Researcher: The surface this nanobody covers takes in an exposed strand, a neighbouring helix and nearby loops on a putative Rad60/SUMO-like domain from sunflower.

Target: MDNKISESGDSIKVIVKDQHDVKMYFMMKKDVPVKKLLLDYCRRQRLVFREVNFLLNGSRFQPHLTPNELEMETGDEFEAMSPVLGGAGA

Starting nanobody: EVQLQASGGGLVQAGGSLRLSCAASGRISDDYVVAWFRQAPGKEREFVTAIELSDDRTSYTDSVKGRFTISRDNAKNTVYLEMNSLKPEDTAVYYCATSEVGYGLIALSSGDYDYWGQGTQVTVSS

Here is the predicted structure of the unmutated complex.
Amino acid sequence: MDNKISESGDSIKVIVKDQHDVKMYFMMKKDVPVKKLLLDYCRRQRLVFREVNFLLNGSRFQPHLTPNELEMETGDEFEAMSPVLGGAGA
Amino acid sequence: EVQLQASGGGLVQAGGSLRLSCAASGRISDDYVVAWFRQAPGKEREFVTAIELSDDRTSYTDSVKGRFTISRDNAKNTVYLEMNSLKPEDTAVYYCATSEVGYGLIALSSGDYDYWGQGTQVTVSS
């Protein structure tokens, strides 16, 4: 195969962490909506997406946007804030 | 249920080349990704490269870009890893794994992959 199918469209390494600082690492293409990452994270963690508050580097964001539109870089972190168990904002 | 088998490892000198194979026991769905991980002694398994089966999009960790090429052969249900310009730091047991992750999204943790092959040893001497 003479066609190199390598990282086209640029990819970044992103982190999704929970309230216990447990991190999952993903590589994602910069033209894919971040909601796809967050849905996959929720599936893997057995969470319901609409019940989780996500922050990107501590700030709110629109999940339908892509890393390009959000101007994300490798190392950016999503923080998954669980809404219920514990009851107290830690 | 899919079983994977990695092969093709060996001993090579720095600057050399190897081709690893990951053969699947059955057809892997197009919405799956096949990834190569490696584990050096005393280290955790680390992501090396992956190919998304829906459109052959590939991703590589920085340390192997330009030296390694992942590809596949649908007729044999096999994914390959061509390793060129090998360095001593590439010495590791290499594993292939697969999971339902696709469309430009690759999980980097070994714990996020559903099916694994047996490893194959790659040793690069200086």
């Amino acid at each position: 195969m003479d066609n190199k199918i390598s990282e086209s469209g640029d990819s970044i390494k992103v982190i999704v962490k929970d309230q216990h600082d447990v991190k999952m690492y993903f590589m994602m293409k910069k033209d894919v909506p971040v909601k796809k990452l967050l849905l996959d994270y929720c599936r893997r963690q057995r969470l319901v997406f609409r019940e989780v508050n996500f922050l990107l580097n501590g700030s709110r964001f629109q999940p339908h946007l892509t890393p390009n539109e959000l101007e994300m870089e490798t190392g950016d972190e999503f923080e998954a804030m669980s809404p219920v168990l514990g009851g107290a904002g830690a | 249920e899919v079983q994977l088998q990695a092969s093709g490892g060996g001993l090579v000198q720095a600057g050399g080349s190897l081709r690893l194979s990951c053969a699947a026991s059955g057809r892997i769905s197009d919405d799956y990704v096949v990834a190569w991980f490696r584990q050096a002694p005393g280290k955790e398994r680390e992501f090396v490269t992956a190919i998304e089966l829906s459109d052959d999009r590939t991703s590589y960790t920085d340390s192997v870009k330009g030296r390694f090429t992942i590809s596949r052969d649908n007729a044999k249900n096999t994914v390959y890893l061509e390793m060129n310009s090998l360095k001593p730091e590439d010495t590791a047991v290499y594993y292939c794994a697969t999971s339902e992750v696709g469309y430009g999204l690759i999980a980097l943790s070994s714990g996020d992959y559903d099916y694994w092959g047996q490893g194959t040893q790659v040793t690069v001497s200086s």

Numbering runs sequentially along each chain, with no antibody scheme. How should I read the results?

Modeller: All structures and binding effects here are computed, and only experiments could confirm them. Mutations are in the nanobody, and each mutant is built on and compared with the best design so far, initially the starting sequence.

Researcher: What about S59E+Y103T+A107G+L108F, in CDR2 and CDR3?

Modeller: That is expected to hurt. Neither it nor the starting design has a dependable placement on the target, so contacts can't explain why.

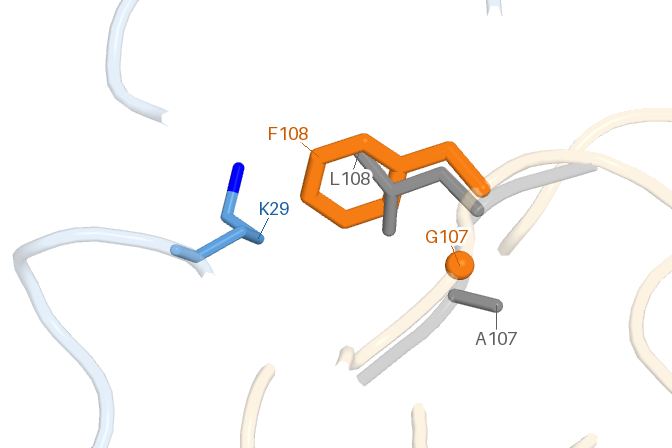
L108F and A107G near target Lys29, old binder overlaid on the new pose, with old side chains gray, new ones orange and target residues blue. Only one of the repeated predictions is pictured each time, with dashes for its possible hydrogen bonds; the text goes by what most predictions agree on, which may be fewer bonds.

Researcher: G104Q+L108S, both in CDR3?

Modeller: This is also expected to hurt. It trades a flexible glycine and a hydrophobic leucine for polar residues, but the binding position remains uncertain.

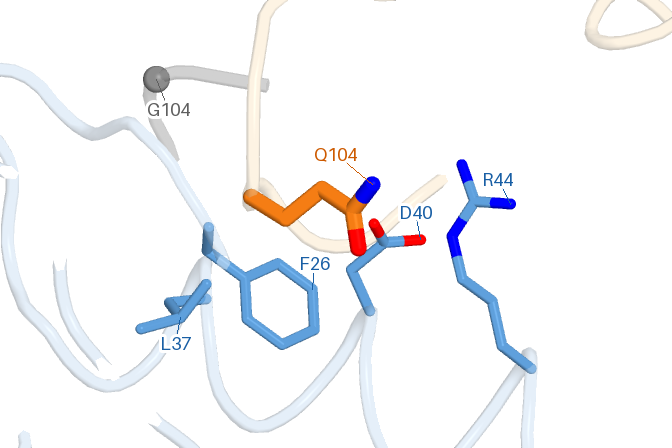
G104Q by target Phe26, Leu37, Asp40 and Arg44, old binder overlaid on the new pose.

Researcher: S99G+S109F, in the same loop?

Modeller: Losing those serines this way should hurt. Again, there is no reliable interface to interpret.

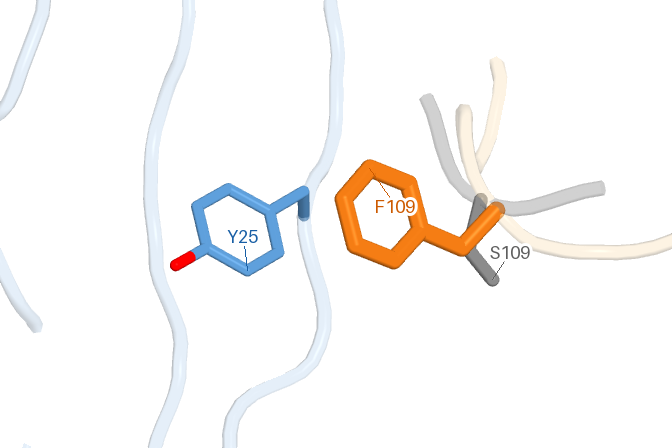
S109F beside target Tyr25.

Researcher: D56G+D112S?

Modeller: The pair is expected to help greatly, and becomes the best design so far. A definite pose emerges, with the backbone of CDR3's Ser112 hydrogen-bonding to target Arg44, while Gly56 in CDR2 makes no lasting contact. Shedding negative charge or freeing the loops might matter, but neither mutation can be credited alone.

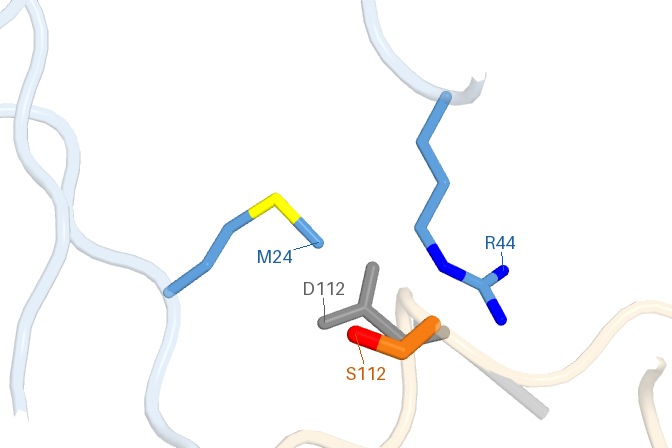
D112S near target Met24 and Arg44.

Researcher: S99G+I106M+L108I+S109R?

Modeller: It is expected to hurt badly, and the pose becomes uncertain. Ser99 had hydrogen-bonded to target Arg44, which a glycine has no side chain to do. Leu108 had nestled against target Ile5, Lys13, Tyr25, Phe26 and Met27, its backbone pairing with Tyr25. Isoleucine branches closer to the backbone and may fit less well, though any of these mutations could be responsible.

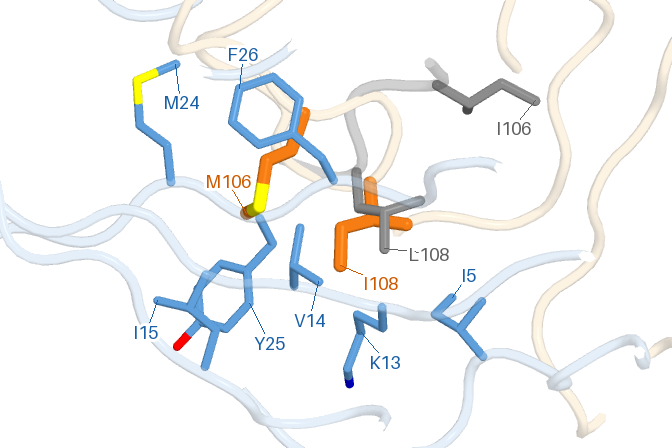
L108I and I106M, overlaid on the earlier pose, near target Ile5, Lys13, Tyr25 and Phe26.

Researcher: L108K+S109T?

Modeller: Here too the mutant is expected to hurt a lot, leaving no trustworthy pose. Ser109 only grazed target Met24 and Tyr25, so I suspect the lysine, which brings positive charge to a largely hydrophobic patch beside target Lys13.

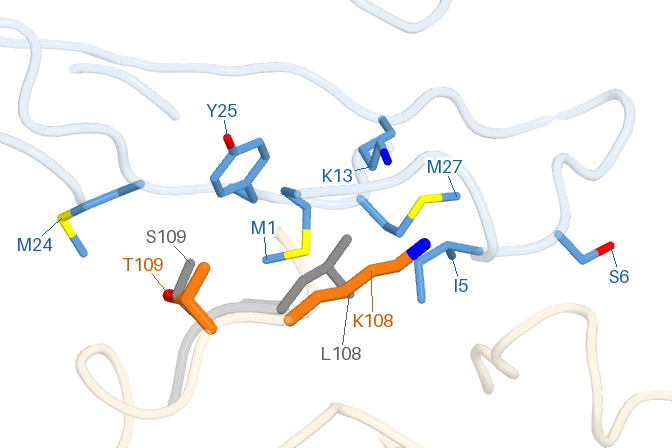
L108K and S109T, overlaid on the earlier pose, near target Ile5, Lys13, Met24 and Tyr25.

Researcher: I106M by itself?

Modeller: Methionine is expected to hurt. Both residues make the same backbone hydrogen bond with target Met27, so the contacts don't explain it. Isoleucine's preference for an extended backbone may support that pairing better.

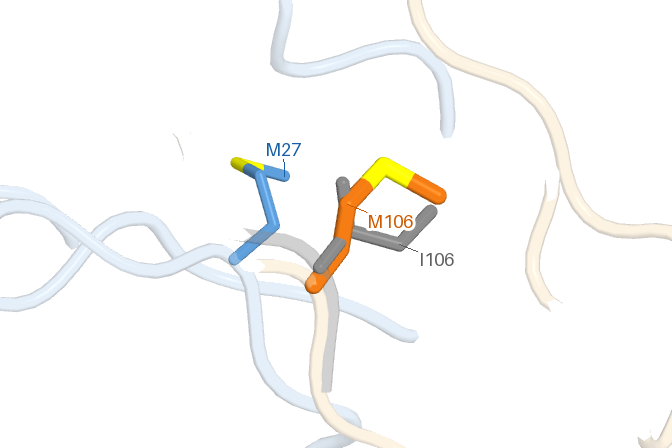
I106M beside target Met27.

Researcher: And its neighbour, A107P?

Modeller: This one is expected to help substantially, and is carried forward. Proline rests against target Phe26, as alanine did. Around it, Tyr103 gains contact with target Lys29, Leu105 moves from target Met28 to Phe26, and Asp114 forms a salt bridge with target Arg44. The proline ring probably stiffens CDR3 in a shape that suits the strand.

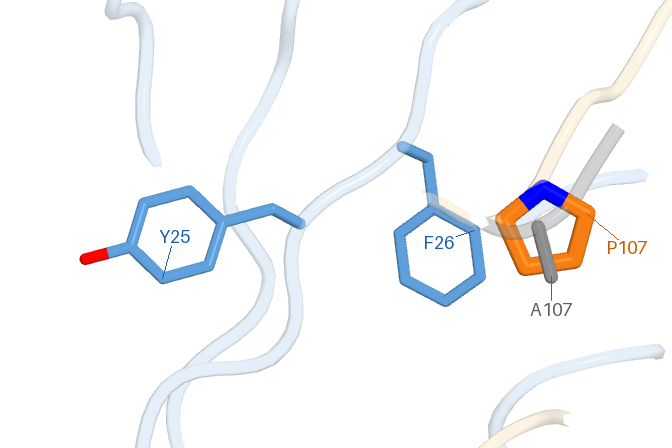
A107P against target Tyr25 and Phe26.

Researcher: V101I+S109L?

Modeller: Together they are expected to hurt. Val101 skimmed target Asp40 and Arg44, whereas Ile101 makes a backbone hydrogen bond to target Lys36. Leu109 lies against target Met24 and Tyr25 but loses serine's hydrogen bond to the Tyr25 backbone. The nanobody's Phe47 and Tyr60 also reach target Ile5 and Ser6, respectively, so added contacts don't guarantee a better prediction.

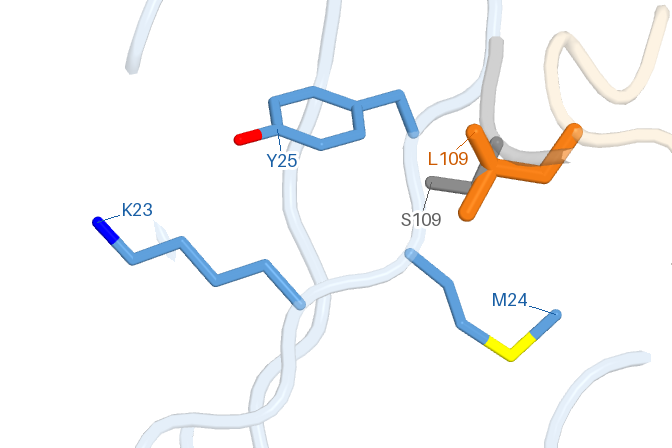
S109L beside target Lys23, Met24 and Tyr25.

Researcher: P107A+S112L?

Modeller: That is expected to hurt severely. Leu112 keeps the backbone bond to target Arg44 and adds contact with target Met24 and Phe26. However, the pose shifts, Leu105 leaves Phe26, and Asp114 loses its salt bridge. These losses reverse gains that came with proline, suggesting its removal is at least partly to blame.

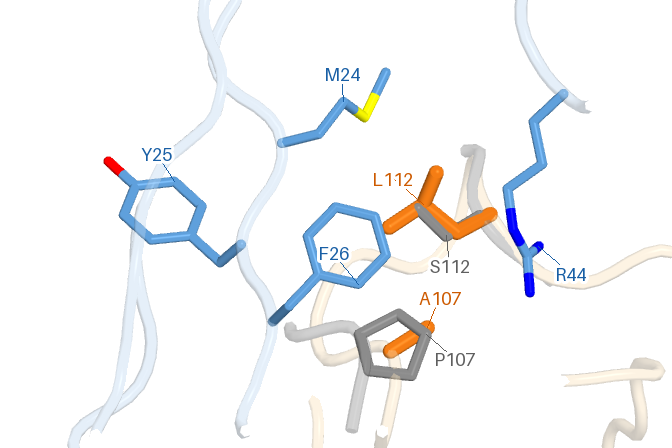
S112L and P107A near target Met24, Tyr25, Phe26 and Arg44.

Researcher: E100R+Y103R?

Modeller: Little change is expected, so the best design so far stands. Position 100 keeps its backbone bond to target Arg43 but loses the one to Arg44. Arg103 gives up tyrosine's contacts with target Lys29 and Val32 and makes a backbone bond to target Lys36. These exchanges may roughly cancel.

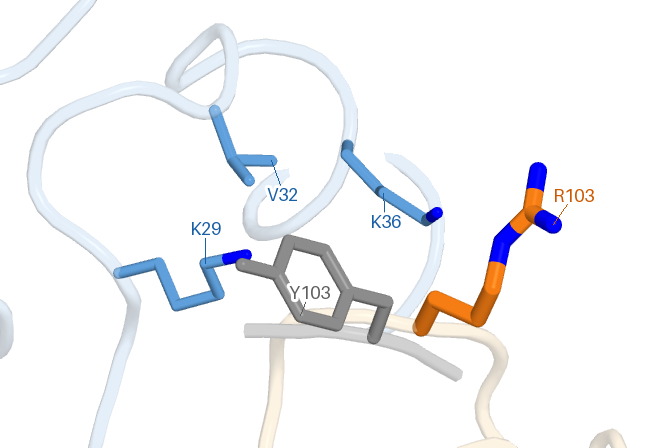
Y103R near target Lys29, Val32 and Lys36.

Researcher: G104N+L105V+I106V+S112D?

Modeller: This combination is expected to hurt considerably. Gly104's backbone bond with target Lys29 disappears, and Asn104 just brushes target Val32. The shorter Val105 still meets target Leu37 and Asp40 but misses Phe26. Positions 106 and 112 keep their backbone bonds. The pose shifts, bringing new CDR2 contacts but pulling Tyr103 away. Glycine may permit a turn that asparagine disrupts, though that mutation isn't isolated.

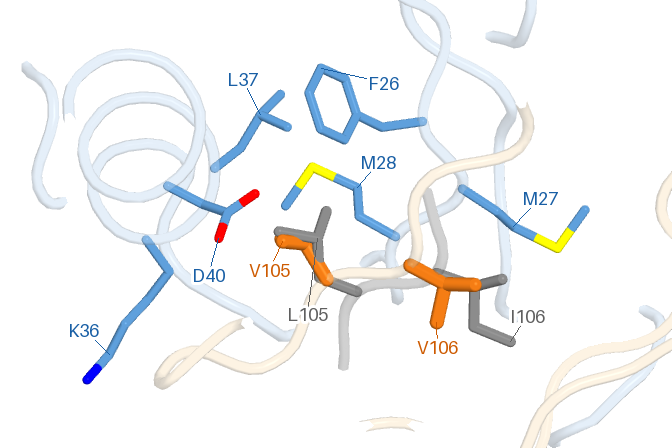
L105V and I106V near target Phe26, Met27, Leu37 and Asp40.

Researcher: S29N, in the nanobody's CDR1?

Modeller: It should make no real difference, and isn't kept. Neither residue consistently touches the target, although Leu105 picks up contact with target Met28.

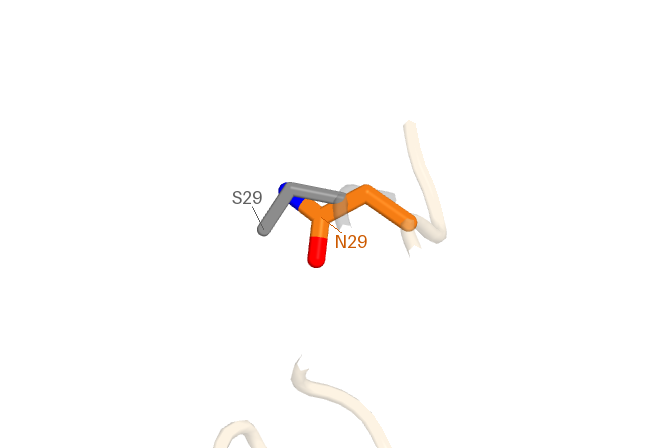
S29N, with no target residue close enough to draw.

Researcher: I51M+S59R+L105W+I106Y?

Modeller: Expect this to hurt heavily, with the placement no longer reliable. In CDR2, Ile51 made no regular contact and Ser59 only skirted target Met27. Leu105 sat among target Phe26, Leu37 and Asp40, between strand and helix, and large rings there and at 106 may crowd the fit.

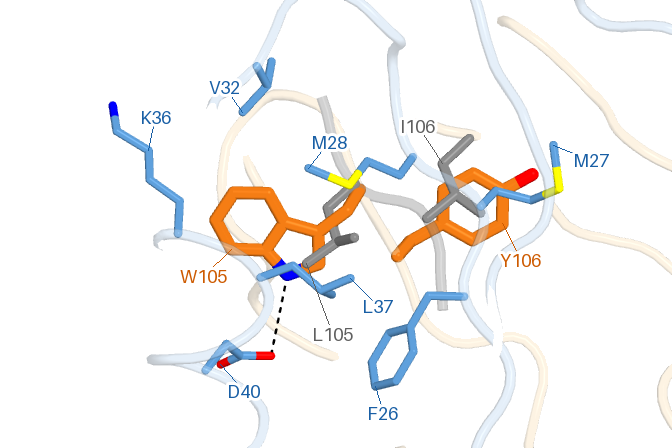
L105W and I106Y near target Phe26, Met27, Leu37 and Asp40.

Researcher: R57S+S99T+V101I+S109L?

Modeller: This set is expected to help, and becomes the best design so far. Arg57 in CDR2 had placed its positive charge next to target Lys29. Ser57 hydrogen-bonds to that lysine instead, and Asp55 gains a salt bridge to it. As the pose shifts, Ile101 meets target Phe26 and Asp40, Leu109 leans on target Tyr25, and framework Phe47 and Thr61 reach target Ile5 and Lys4. In exchange, Thr99 and Asp114 lose their bonds to target Arg44, and Leu105 leaves Phe26 and Asp40.

V101I+S109L was unfavorable alone, so R57S, S99T or both make the difference. Relief of charge repulsion is a plausible reason.

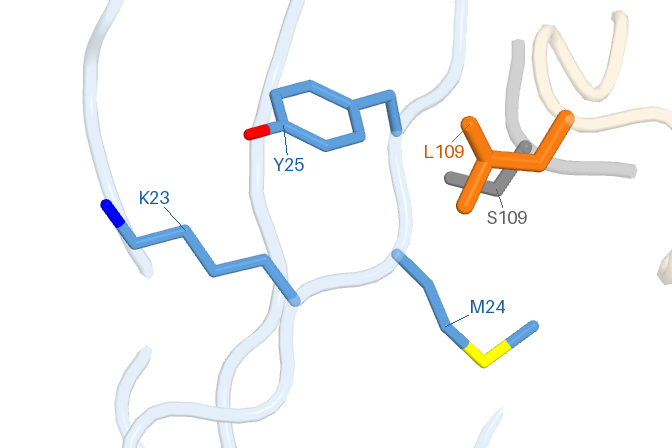
S109L near target Lys23, Met24 and Tyr25.

Researcher: G102I+Y103M+I106Y+L108Y?

Modeller: The mutant is expected to hurt sharply, and has no convincing pose. Gly102 lightly touched target Lys36. Methionine lacks the hydroxyl that probably supplied Tyr103's hydrogen bond to target Lys29, and tyrosines at 106 and 108 may be too bulky where CDR3 pairs with the strand. Their separate effects are unknown.

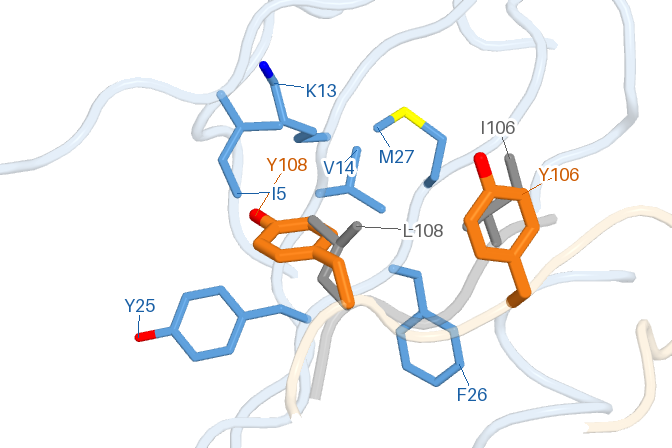
L108Y and I106Y near target Ile5, Lys13, Tyr25 and Met27.

Researcher: Which design comes out best overall?

Modeller: The one carrying D56G+R57S+S99T+V101I+A107P+S109L+D112S, which is predicted to bind far better than the start, with a well-defined interface.

Final nanobody: EVQLQASGGGLVQAGGSLRLSCAASGRISDDYVVAWFRQAPGKEREFVTAIELSDGSTSYTDSVKGRFTISRDNAKNTVYLEMNSLKPEDTAVYYCATTEIGYGLIPLLSGSYDYWGQGTQVTVSS

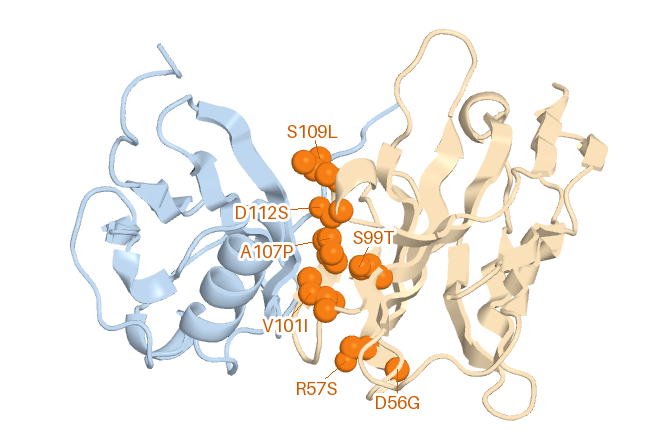
The whole final complex, target pale blue and binder pale orange, with side chains that differ from the start as orange spheres.

Researcher: What does this target want from a binder?

Modeller: The predictions favor a CDR3 running along the exposed strand, with the backbones of Gly104, Ile106 and Leu108 bonded to target Lys29, Met27 and Tyr25. They favor proline at 107 against target Phe26, isoleucine over methionine at 106, and medium-sized hydrophobic side chains at 105 and 108. Every mutant that replaced Gly104, Leu105 or Leu108 fared worse, though always alongside other mutations.

Near target Lys29, they favor polar or acidic partners such as Ser57 and Asp55. Framework Phe47, Thr61 and Asp62 hold the target's N-terminal loop, and Ser112's backbone meets target Arg44. The things to avoid appear to be arginine at 57, charge at 108, bulky aromatics along the paired strand, and loss of the proline.